# Reading an antibody interface on a cupin-domain protein

The binder, an antibody Fv, covers a compact, chemically mixed surface on its target, a cupin type-2 domain-containing protein. At the centre is a loop rich in histidine and proline. Around it lie a proline-arginine stretch, a few small hydrophobic residues and an acidic C-terminal tail carrying a tryptophan and a leucine. Nothing here is measured: both the structures and the outcomes are computed, read from a model's own score for the interface.

Target sequence: MQEVPQAASETVEVVDGVHLTQLAAGEAMSVQHFHIEPSAVVPEHSHPHEQVGYVITGTLTFEVDGEEFVVGPGDSYVVPGDEPHGAENRRDDPVSGIDVFSPPRTDPDWLD

Starting design, VH and VL: VH: EVQLVESGGGLVQPGGSLRLSCAASGFKLEIYYMHWVRQAPGKGLEWVASIGVFERSISYADSVKGRFTISADTSKNTAYLQMNSLRAEDTAVYYCARHGNGGFDYWGQGTLVTVSS VL: DIQMTQSPSSLSASVGDRVTITCRASQSIFNWLAWYQQKPGKAPKLLIYSADTLESGVPSRFSGSRSGTDFTLTISSLQPEDFATYYCQQLWSDSYTFGQGTKVEIK

Predicted starting complex, target first:
Amino acid sequence: MQEVPQAASETVEVVDGVHLTQLAAGEAMSVQHFHIEPSAVVPEHSHPHEQVGYVITGTLTFEVDGEEFVVGPGDSYVVPGDEPHGAENRRDDPVSGIDVFSPPRTDPDWLD
Amino acid sequence: EVQLVESGGGLVQPGGSLRLSCAASGFKLEIYYMHWVRQAPGKGLEWVASIGVFERSISYADSVKGRFTISADTSKNTAYLQMNSLRAEDTAVYYCARHGNGGFDYWGQGTLVTVSS
Amino acid sequence: DIQMTQSPSSLSASVGDRVTITCRASQSIFNWLAWYQQKPGKAPKLLIYSADTLESGVPSRFSGSRSGTDFTLTISSLQPEDFATYYCQQLWSDSYTFGQGTKVEIK
């Protein structure tokens, strides 16, 4: 067993108002914390990893293939690998939660 | 219509450099992971490098690490492979490919790189 | 890196034959496996993803299956246009390793 405190992990602002922190990772999956400021937008993107998420606070709106999905506290979602998706915090309070990825995302190879 | 077009291949001497381009159309390059895959004459496919532009994710095959650099210019919707310190074993057709639908769903036609004296 | 061991390296078959190609991963990759077809002078074409799902436009005579770390591509009734080289690829790790390829030739 290994713990990974959020305080010991690097938070990266990937786009304006969207903060991601890589947390624990095993051989099969990894977990990432997100904090999304009011009105912040996660642009449409895709990644190979399957993404399973859970909203802790606030409300997050996804856009997938022209459809919108609203996810509030205590709710979960799955984004299949390679599915293009965007997200937005349309409210005036922050949204926070976690995303679990498989395969794991352990690589800190962020390049500008 | 999704299309990928590679260019920049040619004949180069060992130790030389080339930059390959992959011009994408029909989709925004920053949305998808992009890859370079090479195939030496009469041989199989070998993955070379990947870039996920939005997530700033880059990876390389061990055989090219430190010599090749993958990059992208989203304003030109184009990915690049800068190849330095070229060796004879780098001789291959180089394909770019888009990552989608659980695999590499679109490929370019390939561009030939020949490294010889 | 995850090694993908593909077999056979080549085979000869007749039109109408059932053809089976196998690929073994050196570790668990779950269902993160794709199959490609490549004809001479052409780019590879995605046939199957997620081990057993046909890409759009791929004929139903193609199928994929998984048993643990063993993966199989089957062509139920070989057609003249199916003479090509076939590759498996793992997509579990960021090394995206291909198998060595299987050349399917006319007998």

Residues are numbered sequentially along each chain. In the starting design, VH dominates. Its Ile31 packs against target Glu44, His45 and Pro84, and its backbone hydrogen-bonds with Ser46. VH Tyr32 sits on Pro84, VH Tyr33 on His47 and Pro48, and VH Glu55 forms a salt bridge with Arg105. VL adds two tryptophans, Trp32 and Trp92, near Pro103.

## Round 1: VH Phe54 to Asn, VH Asn101 to Lys

This round takes VH phenylalanine 54 to asparagine and VH asparagine 101 to lysine. The pair is predicted to diminish binding greatly, so the starting design remains the current lead. Phe54 packs on target Val15, Val42, Pro43 and His45, while Asn101 only grazes Asp82. The model finds no dependable placement for the variant. Losing a large hydrophobic ring may contribute, but the lysine could equally be responsible.

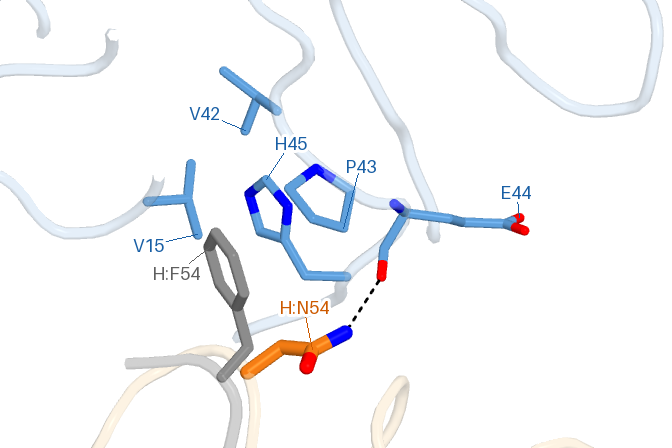
Close-up of VH Phe54 to Asn, old side chain gray and new one orange, with target Val15, Val42, Pro43, Glu44 and His45 in blue. Here and below, any dashes link polar atoms that lie close in one sampled model; a bond that most other predictions lack is treated as absent in the text.

## Round 2: VH Tyr32 to Lys, VH Tyr33 to Gln, VL Tyr96 to Arg

Three tyrosines change: VH tyrosine 32 to lysine, VH tyrosine 33 to glutamine and VL tyrosine 96 to arginine. Binding is predicted to fall sharply, and the lead stands. The VH pair covers Pro84, His47 and Pro48 on the target; VL Tyr96 has only marginal contact with Pro48. The new complex has no trustworthy pose, perhaps because the proline-rich surface loses aromatic cover.

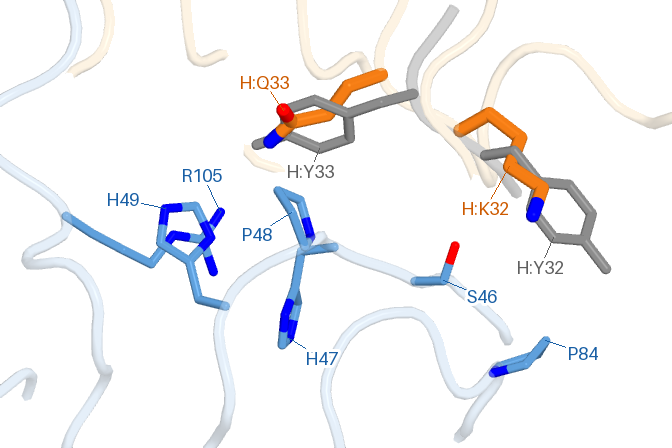
Close-up of VH Tyr32 to Lys and Tyr33 to Gln, with target Ser46, His47, Pro48, His49, Pro84 and Arg105.

## Round 3: VH Tyr32 to His, VH Phe54 to Trp, VL Trp92 to Leu

The mutations are VH tyrosine 32 to histidine, VH phenylalanine 54 to tryptophan and VL tryptophan 92 to leucine. Together they are predicted to diminish binding by a wide margin, and none is kept. VL Trp92 had packed on target Ala28 and Pro103, VH Tyr32 on Pro84, and VH Phe54 on the Val15–Pro43 patch and His45. No replacement is placed reliably. Leucine's lack of an aromatic ring beside proline is one possible cause among three.

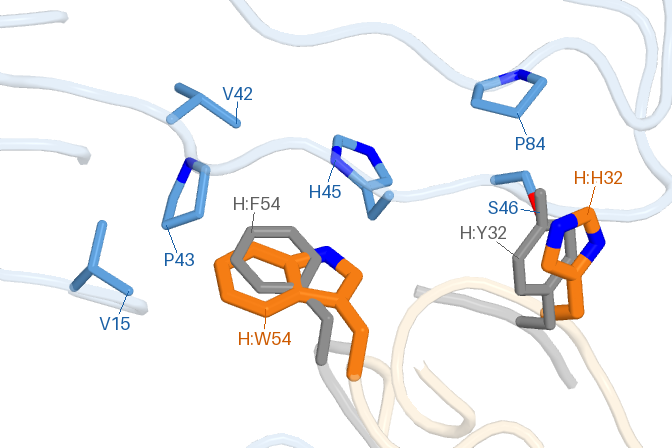
Close-up of VH Tyr32 to His and Phe54 to Trp, with target Val15, Val42, Pro43, His45, Ser46 and Pro84.

## Round 4: VH Ile58 to Val, VH Gly100 to Met

Here VH isoleucine 58 becomes valine and VH glycine 100 becomes methionine. This variant is predicted to diminish binding, plainly but less drastically than the earlier ones, and the lead is unchanged. Ile58 packs on target Leu111; Val58 merely skirts Asp109. Met100, like Gly100, stays at the edge of Asp82. The backbone of VH Asn101 gains a hydrogen bond to Asp82, but VL Trp32 loses His49. Valine's smaller side chain plausibly accounts for the lost leucine contact.

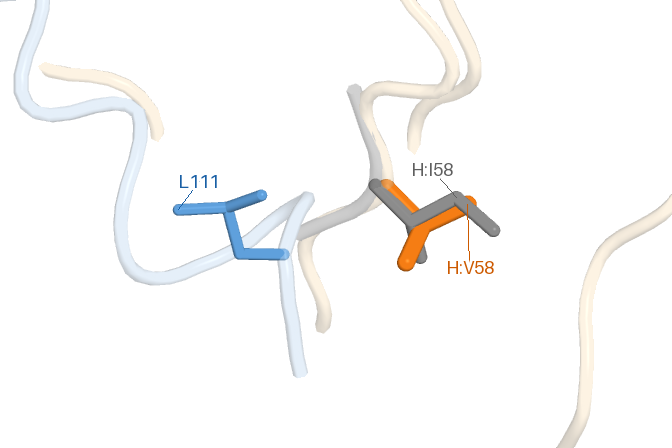
Close-up of VH Ile58 to Val, with target Leu111.

## Round 5: VH Ile31 to Ser, VH Tyr33 to Phe, VL Phe30 to Trp

VH isoleucine 31 goes to serine, VH tyrosine 33 to phenylalanine and VL phenylalanine 30 to tryptophan. The prediction is a large loss of binding, so the lead is retained. Ile31 packs on target Glu44, His45 and Pro84, and Tyr33 on His47 and Pro48; VL Phe30 has no lasting contact. The pose cannot be trusted afterwards. Serine offers far less hydrophobic surface than isoleucine, which may matter, though the phenylalanine is not cleared of blame.

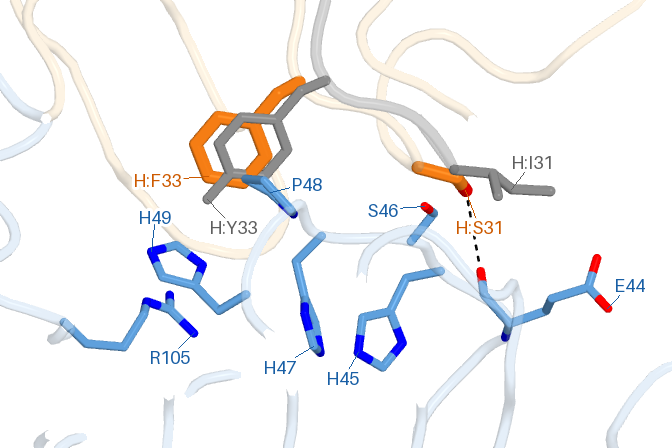
Close-up of VH Ile31 to Ser and Tyr33 to Phe, with target Glu44, His45, Ser46, His47, Pro48, His49 and Arg105.

## Round 6: VH Glu55 to Asp, VH Asp105 to Leu, VL Trp32 to Tyr

This set takes VH glutamate 55 to aspartate, VH aspartate 105 to leucine and VL tryptophan 32 to tyrosine. It is predicted to boost binding, and all three mutations enter the current lead. Asp55 keeps the salt bridge with target Arg105 while giving up His47 and Trp110. VL Tyr32 leaves Pro48 and His49, stays on Pro103, and its side chain hydrogen-bonds to the backbone of Ser102. VL Trp92 also reaches Pro104. VH residue 105 touches nothing either way. The polar tyrosine hydroxyl may help, but the round cannot separate the three.

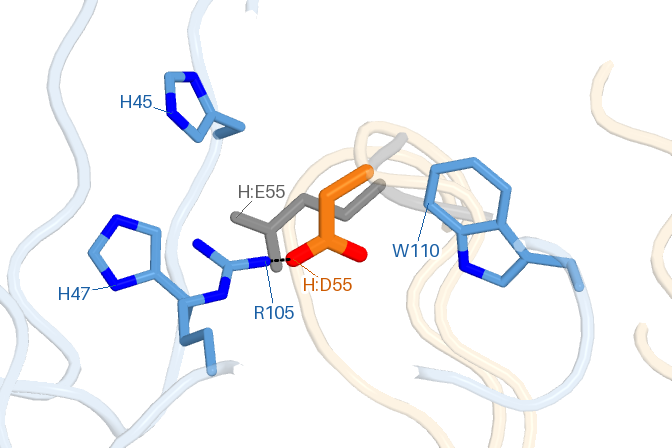
Close-up of VH Glu55 to Asp, with target His45, His47, Arg105 and Trp110.

## Round 7: VH Tyr32 to Arg, VH Tyr33 to Lys, VL Trp92 to Leu

VH tyrosine 32 turns to arginine, VH tyrosine 33 to lysine and VL tryptophan 92 to leucine. Predicted binding drops heavily, leaving the lead as it was. The originals pack on target Pro84, on His47 and Pro48, and on Ala28, Pro103 and Pro104 respectively. None of the new side chains has a dependable position. Swapping aromatic rings for two charged chains and an aliphatic one probably suits these prolines poorly.

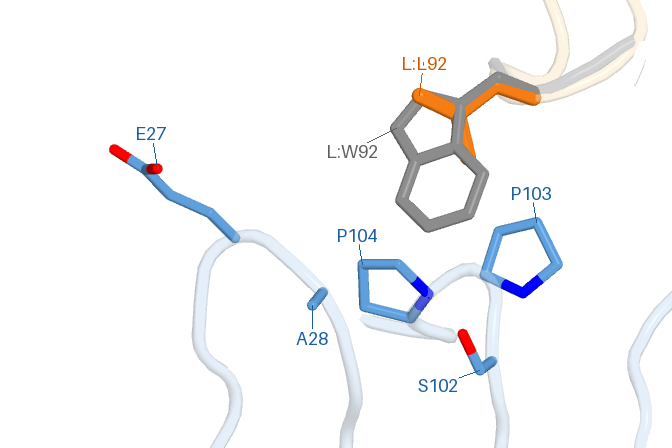
Close-up of VL Trp92 to Leu, the variant laid onto the earlier design's pose, with target Glu27, Ala28, Ser102, Pro103 and Pro104.

## Round 8: VH Gly102 to Pro, VL Tyr32 to Phe

The two mutations are VH glycine 102 to proline and VL tyrosine 32 to phenylalanine. They are predicted to diminish binding strongly, and the lead holds. Gly102 loses its backbone hydrogen bond to target Asp82 when proline replaces it. VL Phe32 still packs on Pro103 but, having no hydroxyl, drops the bond to the Ser102 backbone. VL Trp92 also loses Pro104. Either lost hydrogen bond could matter.

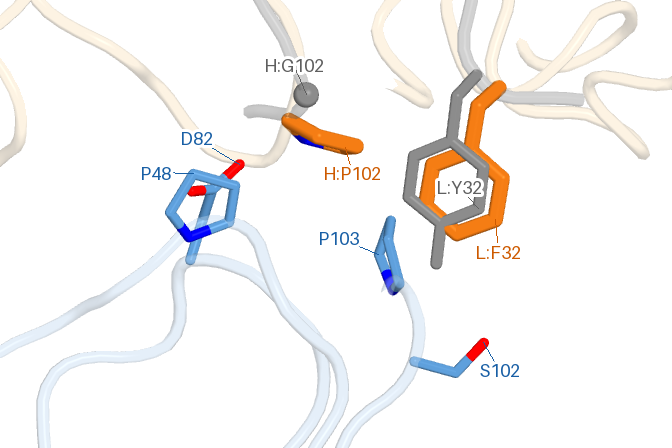
Close-up of VH Gly102 to Pro and VL Tyr32 to Phe, with target Pro48, Asp82, Ser102 and Pro103.

## Round 9: VH Arg56 to Val, VH His99 to Val

Two polar residues become valine: VH arginine 56 and VH histidine 99. The computed effect is a severe weakening, and the lead does not move. Arg56 packs on target Val14 and Trp110, with a side-chain hydrogen bond to the Val14 backbone. His99 packs on Pro48 and hydrogen-bonds to Asp82. Valine can make neither side-chain hydrogen bond, a likely part of the reason the model no longer places the complex with confidence.

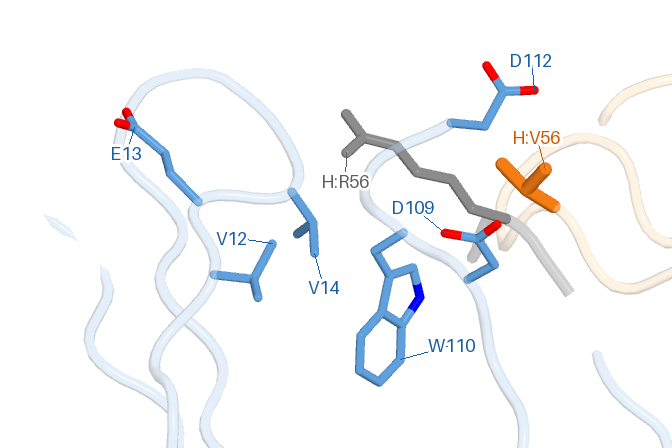
Close-up of VH Arg56 to Val, with target Val12, Glu13, Val14, Asp109, Trp110 and Asp112.

## Round 10: VH Tyr33 to Trp, VH Gly102 to Tyr, VL Tyr32 to Val

Now VH tyrosine 33 changes to tryptophan, VH glycine 102 to tyrosine and VL tyrosine 32 to valine. Binding is predicted to diminish greatly, and the lead survives. Yet VH Trp33 keeps target His47 and Pro48 and adds His49, while VH Tyr102 retains the backbone bond to Asp82 and gains contact with Gly81, including a side-chain hydrogen bond to its backbone. The visible loss is in VL: Val32, small and nonpolar, has no steady contact with Ser102 or Pro103. That may be the weak point, though the gains make the size of the fall hard to explain.

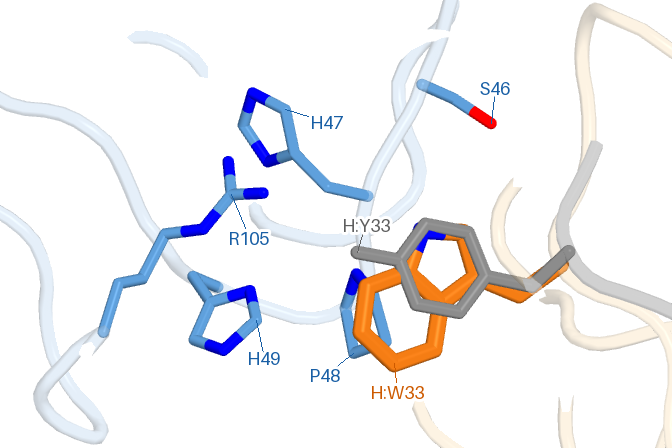
Close-up of VH Tyr33 to Trp, with target Ser46, His47, Pro48, His49 and Arg105.

## Round 11: VH Asp55 to Gln, VL Tyr32 to Gln

Glutamine replaces both VH aspartate 55 and VL tyrosine 32. The result is a large predicted decline, so neither mutation is adopted. Asp55 holds a salt bridge with target Arg105, and VL Tyr32 bonds to the Ser102 backbone while packing on Pro103. The variant has no settled pose. Neutral glutamine cannot form that salt bridge, a sensible partial explanation.

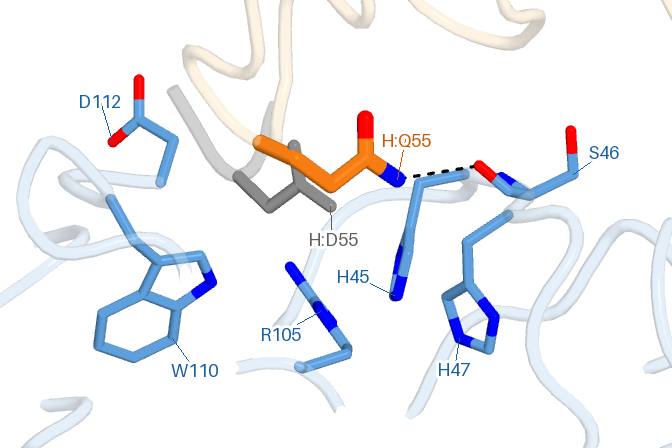
Close-up of VH Asp55 to Gln, with target His45, Ser46, His47, Arg105, Trp110 and Asp112.

## Round 12: VH Tyr32 to Ser, VH Phe54 to Tyr, VH Arg56 to Tyr

VH tyrosine 32 shifts to serine, while VH phenylalanine 54 and VH arginine 56 both shift to tyrosine. Together they are predicted to diminish binding severely; the lead is untouched. Before the change, these residues cover target Pro84, then Val42, Pro43 and His45, then Val14 and Trp110. Afterwards none is placed reliably. Serine's small side chain can cover little of Pro84, but the other two changes may weigh just as much.

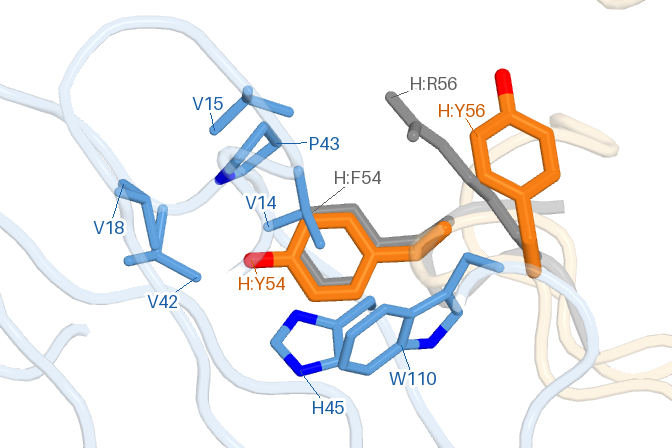
Close-up of VH Phe54 to Tyr and Arg56 to Tyr, with target Val14, Val15, Val18, Val42, Pro43, His45 and Trp110.

## Round 13: VH Asp55 to Glu, VH Leu105 to Asp

This round returns two positions to their starting residues: VH aspartate 55 to glutamate and VH leucine 105 to aspartate. Predicted binding worsens markedly, and the lead keeps Asp55 and Leu105. Glu55 preserves the salt bridge with target Arg105 and even regains His47. Residue 105 remains free of contact, and VL Trp92 loses Pro104. The contacts do not account for so large a drop.

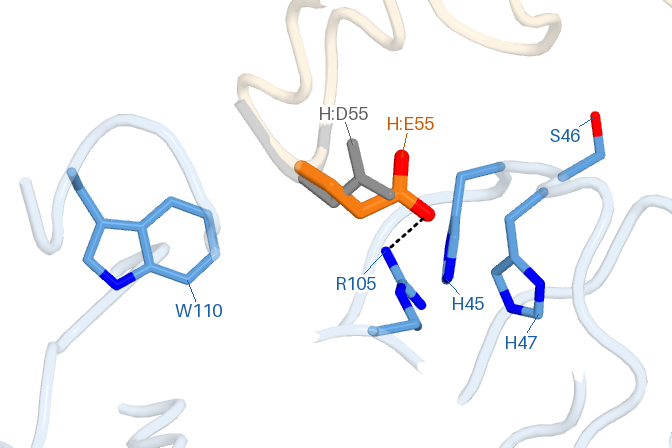
Close-up of VH Asp55 to Glu, with target His45, Ser46, His47, Arg105 and Trp110.

## Round 14: VH Asp55 to Asn, VL Tyr32 to Arg

VH aspartate 55 is exchanged for asparagine and VL tyrosine 32 for arginine. The pair is predicted to diminish binding by a large amount, and the lead persists. Asparagine is close to aspartate in size but uncharged, so the salt bridge with target Arg105 cannot form. In VL, arginine takes the place of the ring on Pro103, near that same positive charge. Both changes look unfavourable, and no confident placement emerges.

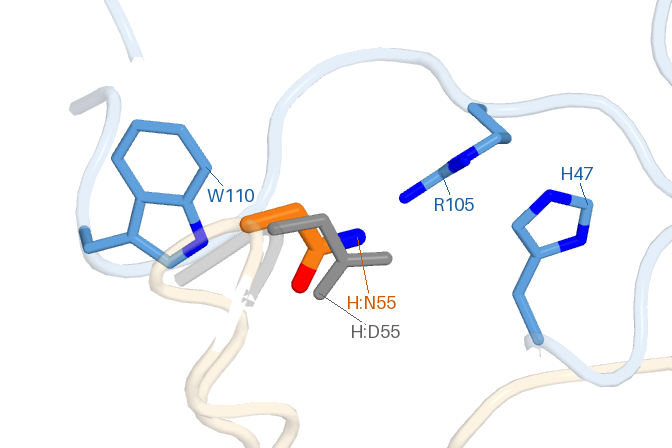
Close-up of VH Asp55 to Asn, the variant laid onto the earlier design's pose, with target His47, Arg105 and Trp110.

## Round 15: VH His99 to Phe, VL Tyr32 to Ser, VL Trp92 to Met

The changes are VH histidine 99 to phenylalanine, VL tyrosine 32 to serine and VL tryptophan 92 to methionine. A steep loss of binding is predicted, and the lead carries on unchanged. His99 contacts target Pro48 and Asp82; the two VL residues cover Ala28, Ser102, Pro103 and Pro104. The variant's pose is unreliable. Removing both VL rings probably strips cover from the prolines, while phenylalanine cannot replace histidine's hydrogen bond.

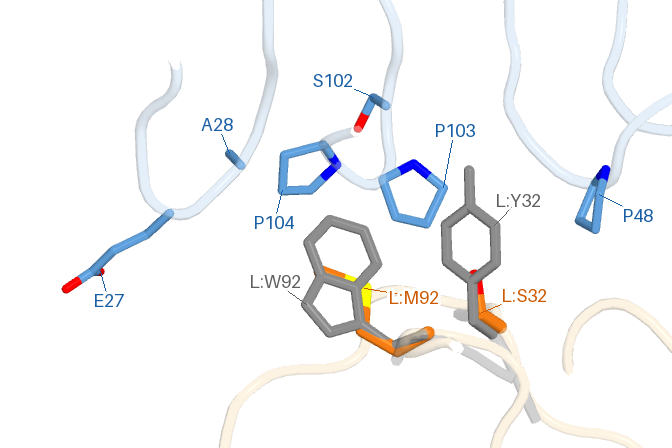
Close-up of VL Tyr32 to Ser and Trp92 to Met, the variant laid onto the earlier design's pose, with target Glu27, Ala28, Pro48, Ser102, Pro103 and Pro104.

## Round 16: VH Phe54 to Asn, VH Ser57 to Thr, VL Tyr32 to Trp

VH phenylalanine 54 becomes asparagine, VH serine 57 becomes threonine and VL tyrosine 32 becomes tryptophan. The set is predicted to boost binding greatly, and all three join the current lead. Asn54 keeps target Pro43 and His45, adds Glu44, and its side chain hydrogen-bonds to the Glu44 backbone. Thr57 packs on Trp110. VL Trp32 gains Pro48 but gives up the Ser102 bond. Nearby, VH Ile51 reaches Leu111, and Asp55 packs on His45 and His47 rather than Arg105. Asparagine's polar side chain seems suited to this loop edge, but credit is shared.

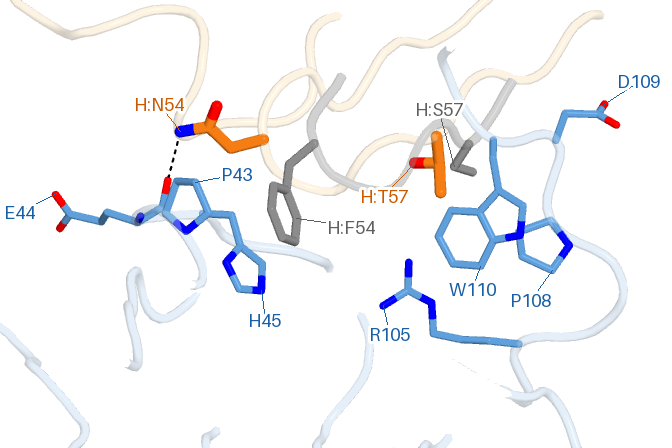
Close-up of VH Phe54 to Asn and Ser57 to Thr, with target Pro43, Glu44, His45, Arg105, Pro108, Asp109 and Trp110.

## Round 17: VH Ile58 to Gln, VL Trp32 to Tyr

VH isoleucine 58 moves to glutamine and VL tryptophan 32 to tyrosine. Binding is predicted to improve again, by a clear but smaller step, and both mutations are carried forward. Gln58 matches Ile58 contact for contact: backbone hydrogen bonding with target Asp109, and packing on Asp109 and Leu111. VL Tyr32 restores the side-chain bond to the Ser102 backbone and keeps Pro103, losing Pro48; VL Phe30 leaves Ala28. The regained hydrogen bond is a plausible contributor.

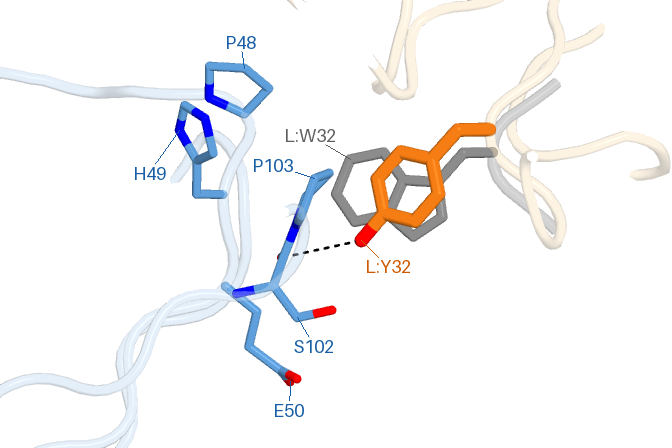
Close-up of VL Trp32 to Tyr, with target Pro48, His49, Glu50, Ser102 and Pro103.

## Round 18: VH Gln58 to Arg, VL Phe30 to Lys, VL Trp92 to Tyr

The mutations are VH glutamine 58 to arginine, VL phenylalanine 30 to lysine and VL tryptophan 92 to tyrosine. They are predicted to diminish binding greatly, and the lead is kept. On paper there are gains: Arg58 forms a salt bridge with target Asp109, VL Tyr92 hydrogen-bonds through its side chain to the Glu27 backbone, and VH Arg56 does likewise to Val14. VL Tyr92 does lose Ala28, and VL Lys30 stays marginal there. These contacts do not explain the fall.

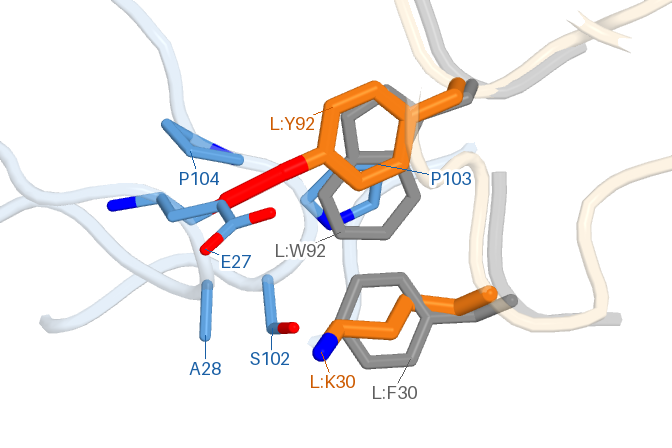
Close-up of VL Phe30 to Lys and Trp92 to Tyr, with target Glu27, Ala28, Ser102, Pro103 and Pro104.

## The final design

The best design is the lead from round 17, predicted to bind far better than the start. It carries VH Asn54, Asp55, Thr57, Gln58 and Leu105, and VL Tyr32.

Final design, VH and VL: VH: EVQLVESGGGLVQPGGSLRLSCAASGFKLEIYYMHWVRQAPGKGLEWVASIGVNDRTQSYADSVKGRFTISADTSKNTAYLQMNSLRAEDTAVYYCARHGNGGFLYWGQGTLVTVSS VL: DIQMTQSPSSLSASVGDRVTITCRASQSIFNYLAWYQQKPGKAPKLLIYSADTLESGVPSRFSGSRSGTDFTLTISSLQPEDFATYYCQQLWSDSYTFGQGTKVEIK

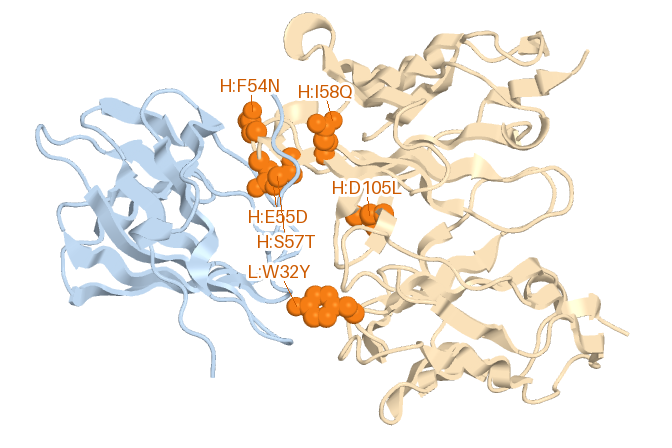
The whole final complex, target pale blue and binder pale orange, with side chains that differ from the start as orange spheres.

## What this target wants from a binder

Every round changes at least two residues, so these lessons are tendencies, not isolated effects.

The predictions favor aromatic cover over the target's prolines. VH Tyr32 on Pro84, VH Tyr33 on His47 and Pro48, and VL Trp92 on Ala28, Pro103 and Pro104 all outlast every set containing a substitute. An aromatic ring alone does not guarantee success, since sets with phenylalanine or tryptophan at VH 33, or tyrosine at VL 92, also fail. VH Ile31 adds hydrophobic packing beside Pro84; its one tested substitute, serine, sits in a losing set.

At VL 32, tyrosine or tryptophan appears in every improved design. Tyrosine pairs Pro103 packing with a bond to the Ser102 backbone, and the sets with phenylalanine, valine, glutamine, arginine or serine all lose.

Opposite Arg105, VH 55 is best kept acidic. Aspartate is in every improved design, and the neutral substitutes fall in losing sets. Glutamate keeps the salt bridge, yet its return coincides with an unexplained loss.

Along the Glu44 edge, VH Asn54 looks favorable in the later design, although the same mutation fails beside Lys101 in the first round. Context, or that lysine, may decide. Near the acidic tail, VH Thr57 and Gln58 accompany gains, whereas valine or arginine at 58 accompanies losses, even with arginine's added salt bridge.

Finally, the predictions favor keeping VH Arg56, His99 and Gly102, which serve Val14 and the tail, Pro48, and Asp82. They caution against trading these for bulk or hydrophobicity, and against judging a mutation by its count of new contacts alone.